Scientist: An aspartate on one of the target's helices sits right against the binder's CDR2 loop, with nonpolar side chains close by. The target is a type II toxin-antitoxin system RelE/ParE family toxin from Bacteroidota, and the binder is a nanobody, numbered sequentially along its chain.

Target: MKFEIVELDEFSGVKASIYSVFIDDANTTLFDQFVQENETLYPDELGSILDRLEIIGHFTGAREHYFKLNEGTLGDGVCALYDSPDKKLRLYSIRYGSTCIVLGGGGNKNVRALQEDEKLKQENYLLRYISKKIT

Starting nanobody: QVQLVESGGGLVQAGGSLRLSCAASGSVSSISMRGWYRQAPGKQRELVAAIFNRVGTMYADSVKGRFTISRDNAKNTVYLQMNSLKPGDTAVYYCNLKDFTPDGPLRYWGQGTQVTVSS

Folding the sequences together gives this model.
Amino acid sequence: MKFEIVELDEFSGVKASIYSVFIDDANTTLFDQFVQENETLYPDELGSILDRLEIIGHFTGAREHYFKLNEGTLGDGVCALYDSPDKKLRLYSIRYGSTCIVLGGGGNKNVRALQEDEKLKQENYLLRYISKKIT
Amino acid sequence: QVQLVESGGGLVQAGGSLRLSCAASGSVSSISMRGWYRQAPGKQRELVAAIFNRVGTMYADSVKGRFTISRDNAKNTVYLQMNSLKPGDTAVYYCNLKDFTPDGPLRYWGQGTQVTVSS
Repeated sequence: MKFEIVELDEFSGVKASIYSVFIDDANTTLFDQFVQENETLYPDELGSILDRLEIIGHFTGAREHYFKLNEGTLGDGVCALYDSPDKKLRLYSIRYGSTCIVLGGGGNKNVRALQEDEKLKQENYLLRYISKKIT
Repeated sequence: QVQLVESGGGLVQAGGSLRLSCAASGSVSSISMRGWYRQAPGKQRELVAAIFNRVGTMYADSVKGRFTISRDNAKNTVYLQMNSLKPGDTAVYYCNLKDFTPDGPLRYWGQGTQVTVSS
């Protein structure tokens, strides 16, 4: 598997640089695919995550309390952003201090059973693989 | 496609006020963000005020308490009220719209409007 890390100019600012990843020959990043997958069914929830990304880049940096690790993700280098207030979506991320994050994919936490489990596991595993290759 | 047109810039003495306007035309998706950036000579473009999808507004520390961003949905227009202007506020001001479409994010910029604050 090949991947390319690219900066997201729409969110990067003086407080943090924000990246995502092209996988193999994909024409869109993992973040773009996350947006595409969720904007029809979860537009308000997606808007909440997008607001947080703008805040991270330009206003606050990647503060620890924006991210959660206790929603079935592992407690190492990969964490998740959530929408507010309903916490229906997960966007997997890697934090490098408060000044840099790499966005993976994600999905809907509220989809029950197999779909939730498999999609979120795949996106988590993929971003963990990428994290190890960066290090 | 979206077009953004800024107006309201000009020359003003320190302590004065200006109100910038940014009219948007065209079709915008349900998920978008509007903001004002500025670029002073020899500096990088910086975000000074933003309207978010869910959380209201935020401001850079350098303008907080002096600048106010607002929206008039009927006119599809965003405003930046700039009070207590300082010479350090001299810059080209750009409005920005980020439109998050199924085919990916699109960013739109106005042409910019010059704000000059003299002593």

Colleague: That is the target's Asp51. The site runs along its helix to Phe59 and includes a loop carrying Glu10 and Phe11. All the complexes here are models, and every binding outcome is a prediction drawn from them.

Scientist: What does F52N do in the binder's CDR2?

Colleague: Phe52 lies against the target's Asp51, Glu54, Ile55 and Phe59. The swap is predicted to impair binding severely. No reliable pose emerges, probably because a small polar amide cannot cover that partly nonpolar surface.

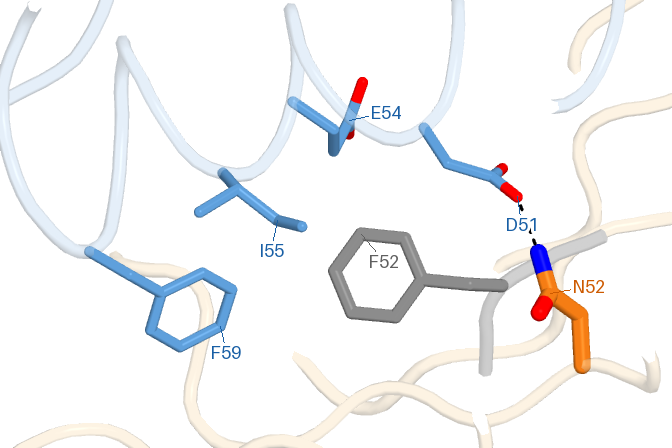
F52N beside target Asp51, Glu54, Ile55 and Phe59, with the old side chain gray, the new one orange and target residues blue. Dashes in these pictures mark polar contacts in a single prediction; the text counts only contacts that most of the models share.

Scientist: And M33S, in CDR1?

Colleague: Met33 reaches the target's Leu50 and Glu54. Serine is predicted to impair binding, and the mutant's placement is uncertain. It is likely too short and polar to replace methionine against the leucine.

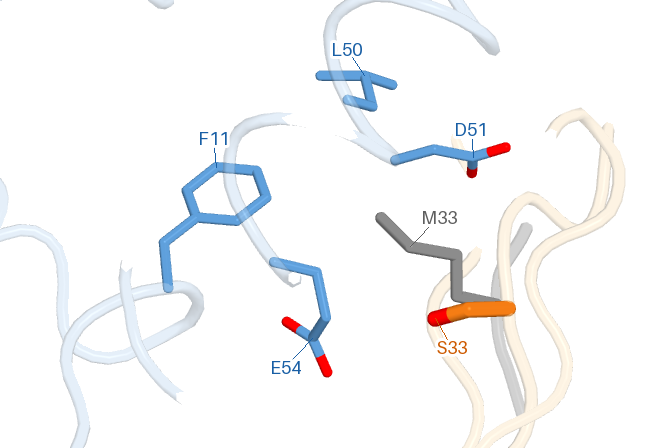
M33S overlaid on the earlier pose, near target Phe11, Leu50, Asp51 and Glu54.

Scientist: What about N53H+F100E+R107I?

Colleague: Asn53 touches the target's Gly47 and hydrogen-bonds to Asp51. In CDR3, Phe100 meets target Phe11 and Leu50, and Arg107 meets Glu10. Together the swaps are predicted to impair binding, leaving no dependable pose. A carboxylate facing nonpolar residues could be costly, as could losing a positive charge near Glu10, but the effects cannot be separated.

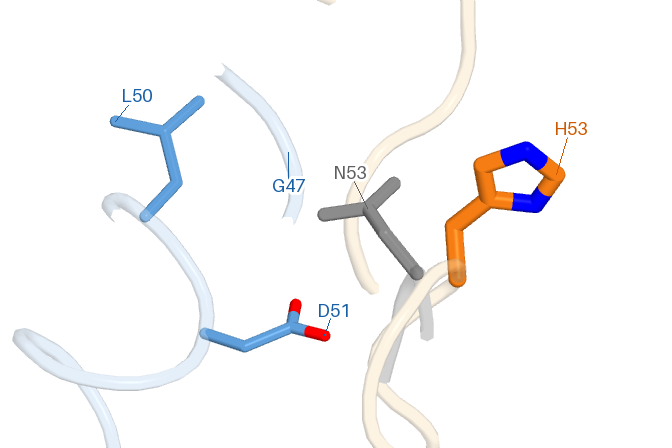
N53H overlaid on the earlier pose, near target Gly47, Leu50 and Asp51.

Scientist: How does M58I fare in CDR2?

Colleague: Met58 rests on the target's Ile55 and Phe59. Isoleucine is predicted to impair binding sharply, so the starting design remains the running best. The pose is unresolved, but branching next to the backbone may fit poorly where flexible methionine can adapt.

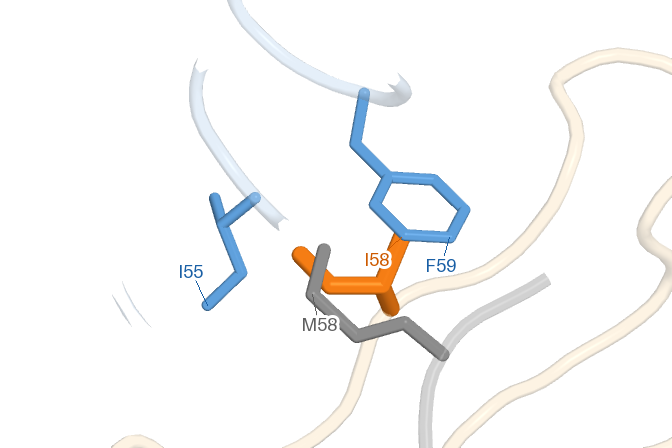
M58I beside target Ile55 and Phe59.

Scientist: What happens with P105V in CDR3?

Colleague: Pro105 sits against the target's Glu10. This swap is predicted to improve binding, and the mutant becomes the running best. Val105 still touches Glu10, while the binder's Ile31 loses target Glu39. Those contacts don't explain the gain, though removing proline's constraint might let the loop settle.

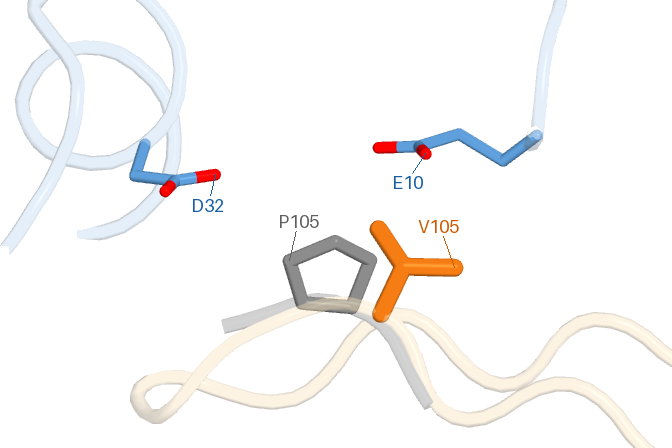
P105V with target Glu10 and Asp32.

Scientist: With Val105 in place, what about M58N?

Colleague: Met58 still covers the target's Ile55 and Phe59, and asparagine is predicted to impair binding. It keeps both contacts, but an amide probably suits these nonpolar partners less well. Nearby, the binder's Asn53 loses its touch on Gly47 and its side-chain hydrogen bond to Asp51.

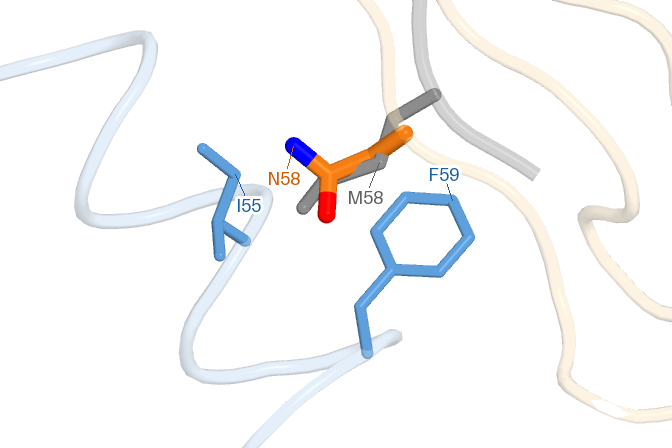
M58N next to target Ile55 and Phe59.

Scientist: And F52L?

Colleague: The ring of Phe52 spans target Asp51, Glu54, Ile55 and Phe59. Leucine is predicted to improve binding greatly and joins Val105 in the running best. It keeps those partners except Phe59, and the binder's Arg54 loses a hydrogen bond to the backbone of target Asp44. With contacts only lost, the gain is unexplained; perhaps leucine fits the helix more comfortably.

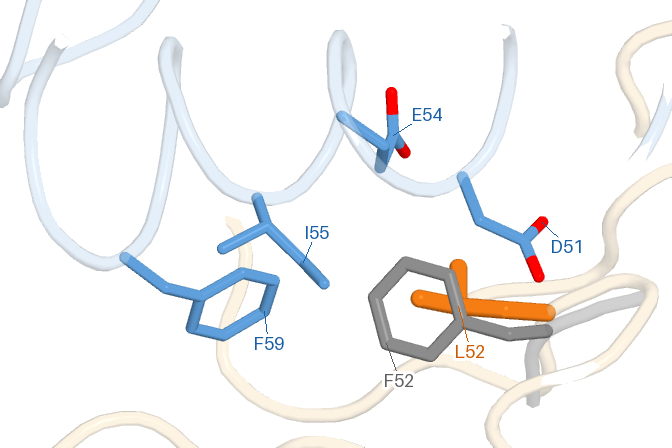
F52L among target Asp51, Glu54, Ile55 and Phe59.

Scientist: What does N53M do next door?

Colleague: Asn53 touches the target's Gly47 and bonds to Asp51 through both backbone and side chain. Predicted binding is essentially unchanged, so asparagine stays. Methionine retains the Gly47 contact and the backbone bond, suggesting that the side-chain bond is dispensable.

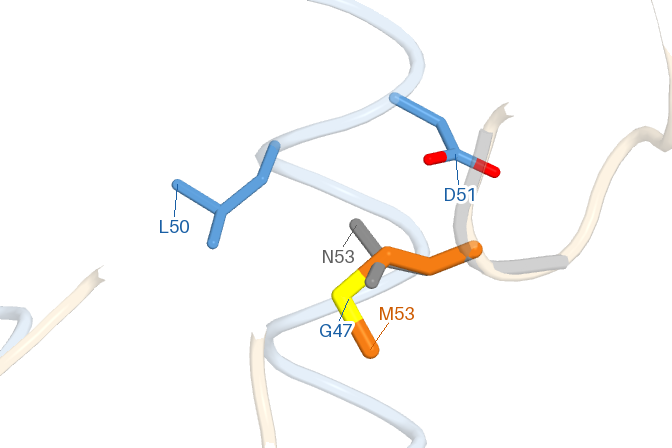
N53M near target Gly47, Leu50 and Asp51.

Scientist: What about L52V?

Colleague: Leu52 nestles against target Asp51, Glu54 and Ile55. Valine is predicted to impair binding heavily, and the model finds no convincing pose. Nonpolar character alone seems insufficient, since valine is shorter and branches closer to the backbone.

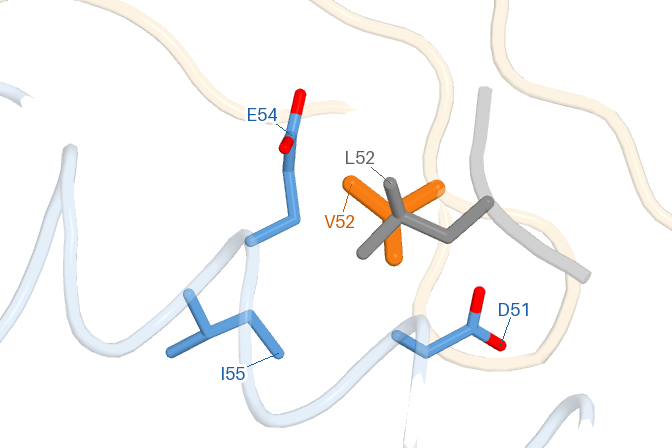
L52V beside target Asp51, Glu54 and Ile55.

Scientist: How about R54K, also in CDR2?

Colleague: In the running best, Arg54 touches the target's Asp44 and Ser48, forms a salt bridge with Asp44 and bonds to Asp51 through its backbone. Lysine leaves predicted binding about level and is not adopted. It preserves all those interactions, as another long, positive side chain plausibly would.

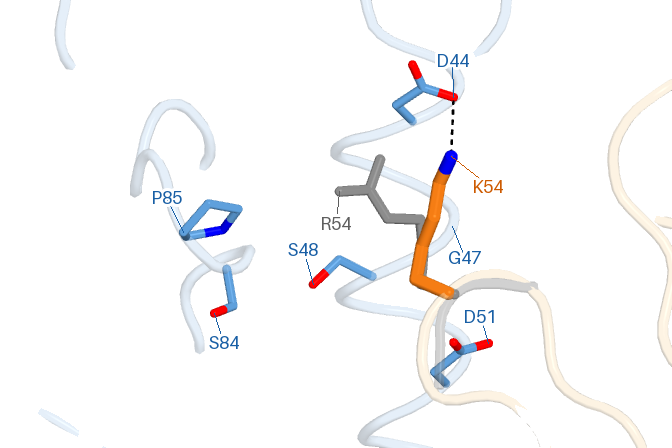
R54K with target Asp44, Gly47, Ser48 and Asp51.

Scientist: And reversing the charge with R54D?

Colleague: That removes the same arginine from target Asp44 and Ser48. Binding is again predicted to hold steady, and Arg54 stays. Aspartate keeps only the backbone bond to Asp51, so the salt bridge apparently adds little, perhaps because water competes for those charges.

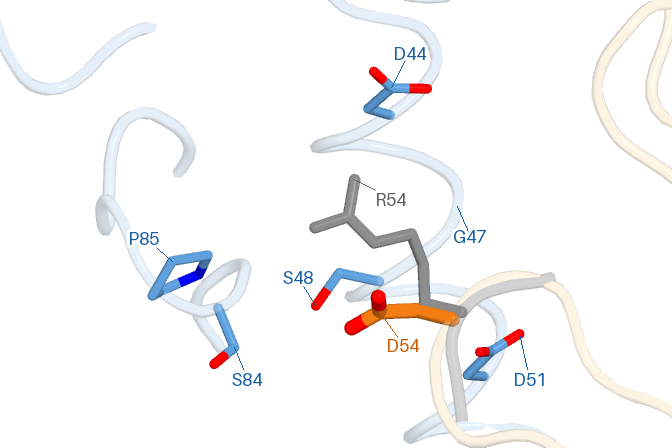
R54D with target Asp44, Gly47, Ser48 and Asp51.

Scientist: What comes of N53T+M58A+P102R?

Colleague: Asn53 engages target Gly47 and Asp51, Met58 covers Ile55 and Phe59, and Pro102 in CDR3 touches Glu39. The combination is predicted to improve binding, and all three swaps enter the running best.

Thr53 keeps the bonds to Asp51 and adds one to Gly47's backbone. Ala58 touches only Phe59, and Arg102 lies against Glu39. Among the losses are Arg54's salt bridge and the backbone bond from the binder's Val55 to Asp51. The new bond or a positive charge near Glu39 could help, but no single swap can take the credit.

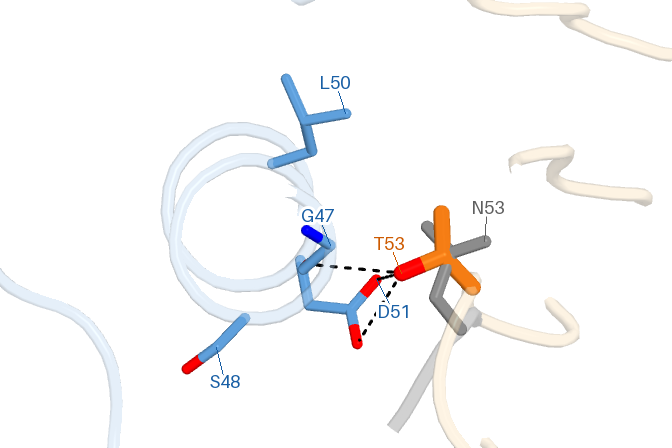
N53T near target Gly47, Ser48, Leu50 and Asp51.

Scientist: On that design, what does L52K do?

Colleague: Leu52 contacts the target's acidic Asp51 and Glu54, along with Ile55. Lysine is predicted to impair binding drastically. It touches only Asp51, with no salt bridge, while the binder's Ala50 loses Phe59 and Arg54 loses its backbone bond to Asp51. Despite the acids, this position seems to need nonpolar bulk.

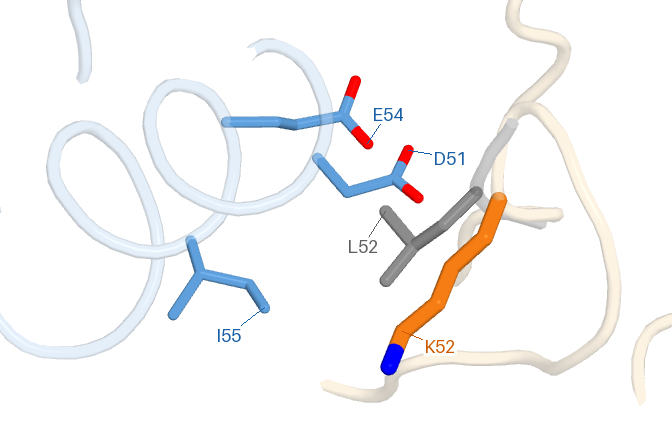
L52K beside target Asp51, Glu54 and Ile55.

Scientist: And F100N?

Colleague: Phe100 leans on the target's Phe11 and Leu50. Here the swap is predicted to impair binding strongly, and no trustworthy pose remains. An amide would likely give up water there without finding hydrogen-bond partners.

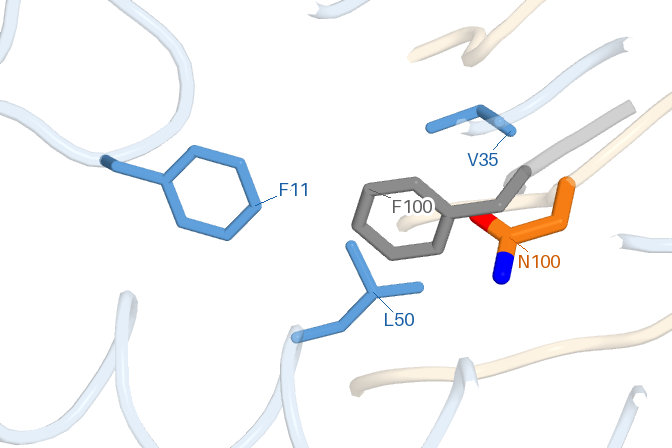
F100N overlaid on the earlier pose, near target Phe11, Val35 and Leu50.

Scientist: What about F100V?

Colleague: It takes the same ring away from target Phe11 and Leu50. Predicted binding barely moves, and Phe100 is retained. Valine still meets Leu50, while the binder's Met33 picks up Phe11. A smaller nonpolar residue appears adequate, possibly because methionine shares the work.

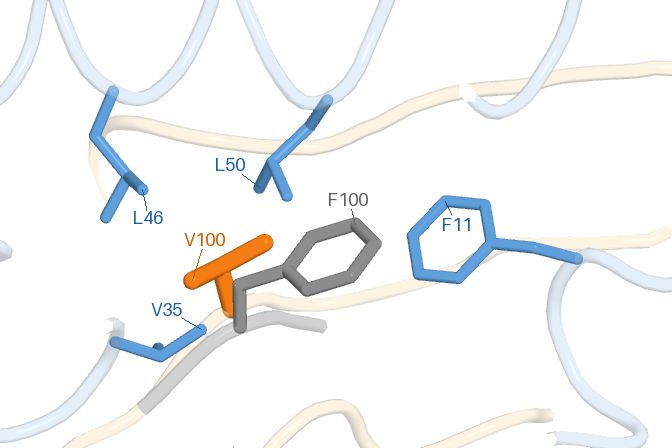
F100V among target Phe11, Val35, Leu46 and Leu50.

Scientist: How does T53S compare?

Colleague: Thr53 hydrogen-bonds to target Asp51 and to Gly47's backbone. Serine makes no real difference to predicted binding, so threonine stays. The same bonds form, suggesting that threonine's methyl group contributes little.

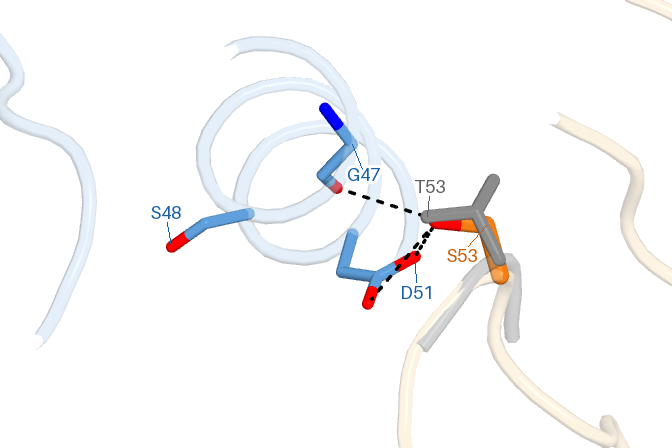
T53S near target Gly47, Ser48 and Asp51.

Scientist: And T53V+T101I+V105M?

Colleague: Thr53 has those bonds to target Gly47 and Asp51. In CDR3, Thr101 only grazes target Val35, and Val105 touches Glu10. Binding is predicted to stay much the same, and the running best stands.

Val53 rests on Gly47 and keeps only its backbone bond to Asp51. Ile101 brushes Glu39, and Met105 still meets Glu10. Arg54's salt bridge and Val55's backbone bond return, so gains may offset losses.

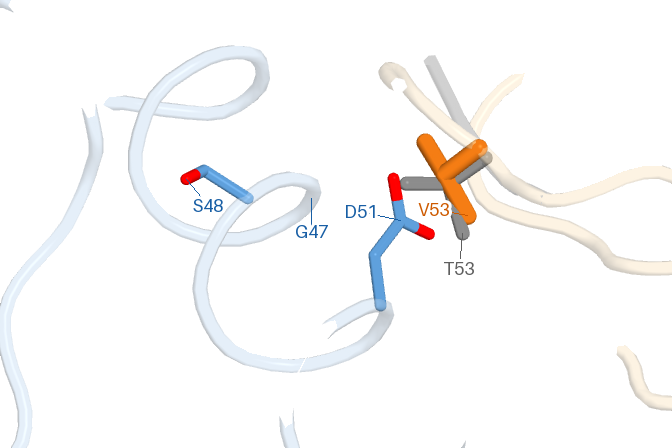
T53V near target Gly47, Ser48 and Asp51.

Scientist: What does R102Y do?

Colleague: Arg102 lies against the target's Glu39. With tyrosine, predicted binding is comparable, and the swap is not kept. Tyr102 instead touches target Gln36 and bonds to it through its backbone, while the binder's Val55 regains its bond to Asp51. A positive charge here seems optional.

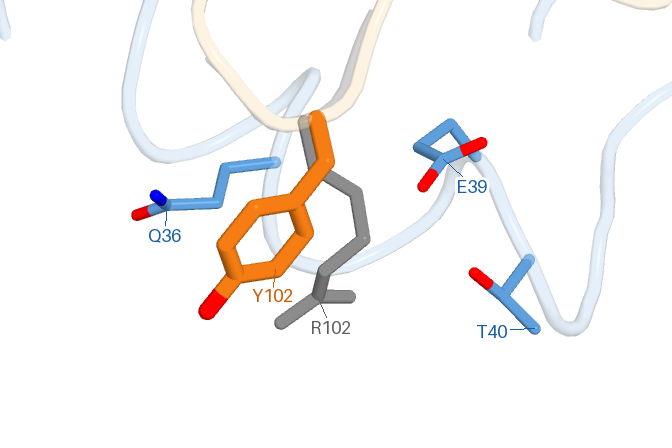
R102Y with target Gln36, Glu39 and Thr40.

Scientist: Which design comes out best overall?

Colleague: The one carrying F52L+N53T+M58A+P102R+P105V. It is predicted to improve binding greatly over the start, and its modeled interface is confident.

Final nanobody: QVQLVESGGGLVQAGGSLRLSCAASGSVSSISMRGWYRQAPGKQRELVAAILTRVGTAYADSVKGRFTISRDNAKNTVYLQMNSLKPGDTAVYYCNLKDFTRDGVLRYWGQGTQVTVSS

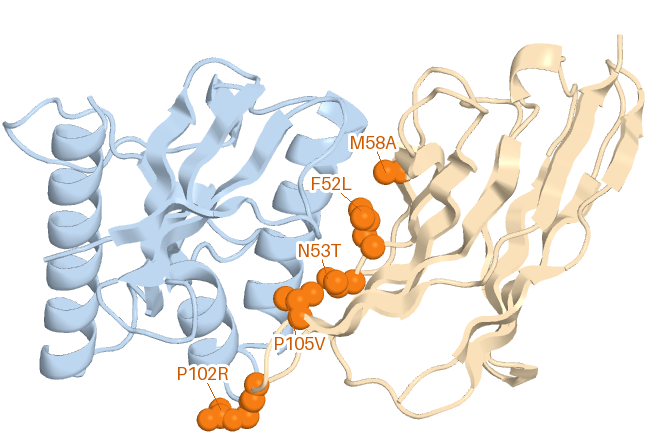
The final complex, with the target pale blue, the binder pale orange and side chains that differ from the start shown as orange spheres.

Scientist: So what does this target want from a binder?

Colleague: The predictions favor well-fitted nonpolar side chains against its helix and the neighboring Phe11. Binder position 52, facing Asp51, Glu54 and Ile55, does best with leucine; avoid asparagine, valine and lysine. Keep methionine at 33 and a nonpolar residue, phenylalanine or valine, at 100, both against Leu50. At 58, beside Phe59, methionine serves and alanine works in combination, whereas isoleucine and asparagine are disfavored. Valine is preferred to proline at 105.

The binder's backbone at 53 and 54 bonds to Asp51 and tolerates varied side chains, and position 102 is flexible too. Framework Tyr37 and Leu47 meet target His58, and the binder's Lys98 bridges to Glu54, though no swap tests them. Acidic as this site is, the predictions favor nonpolar fit and backbone hydrogen bonds over simply adding positive charge.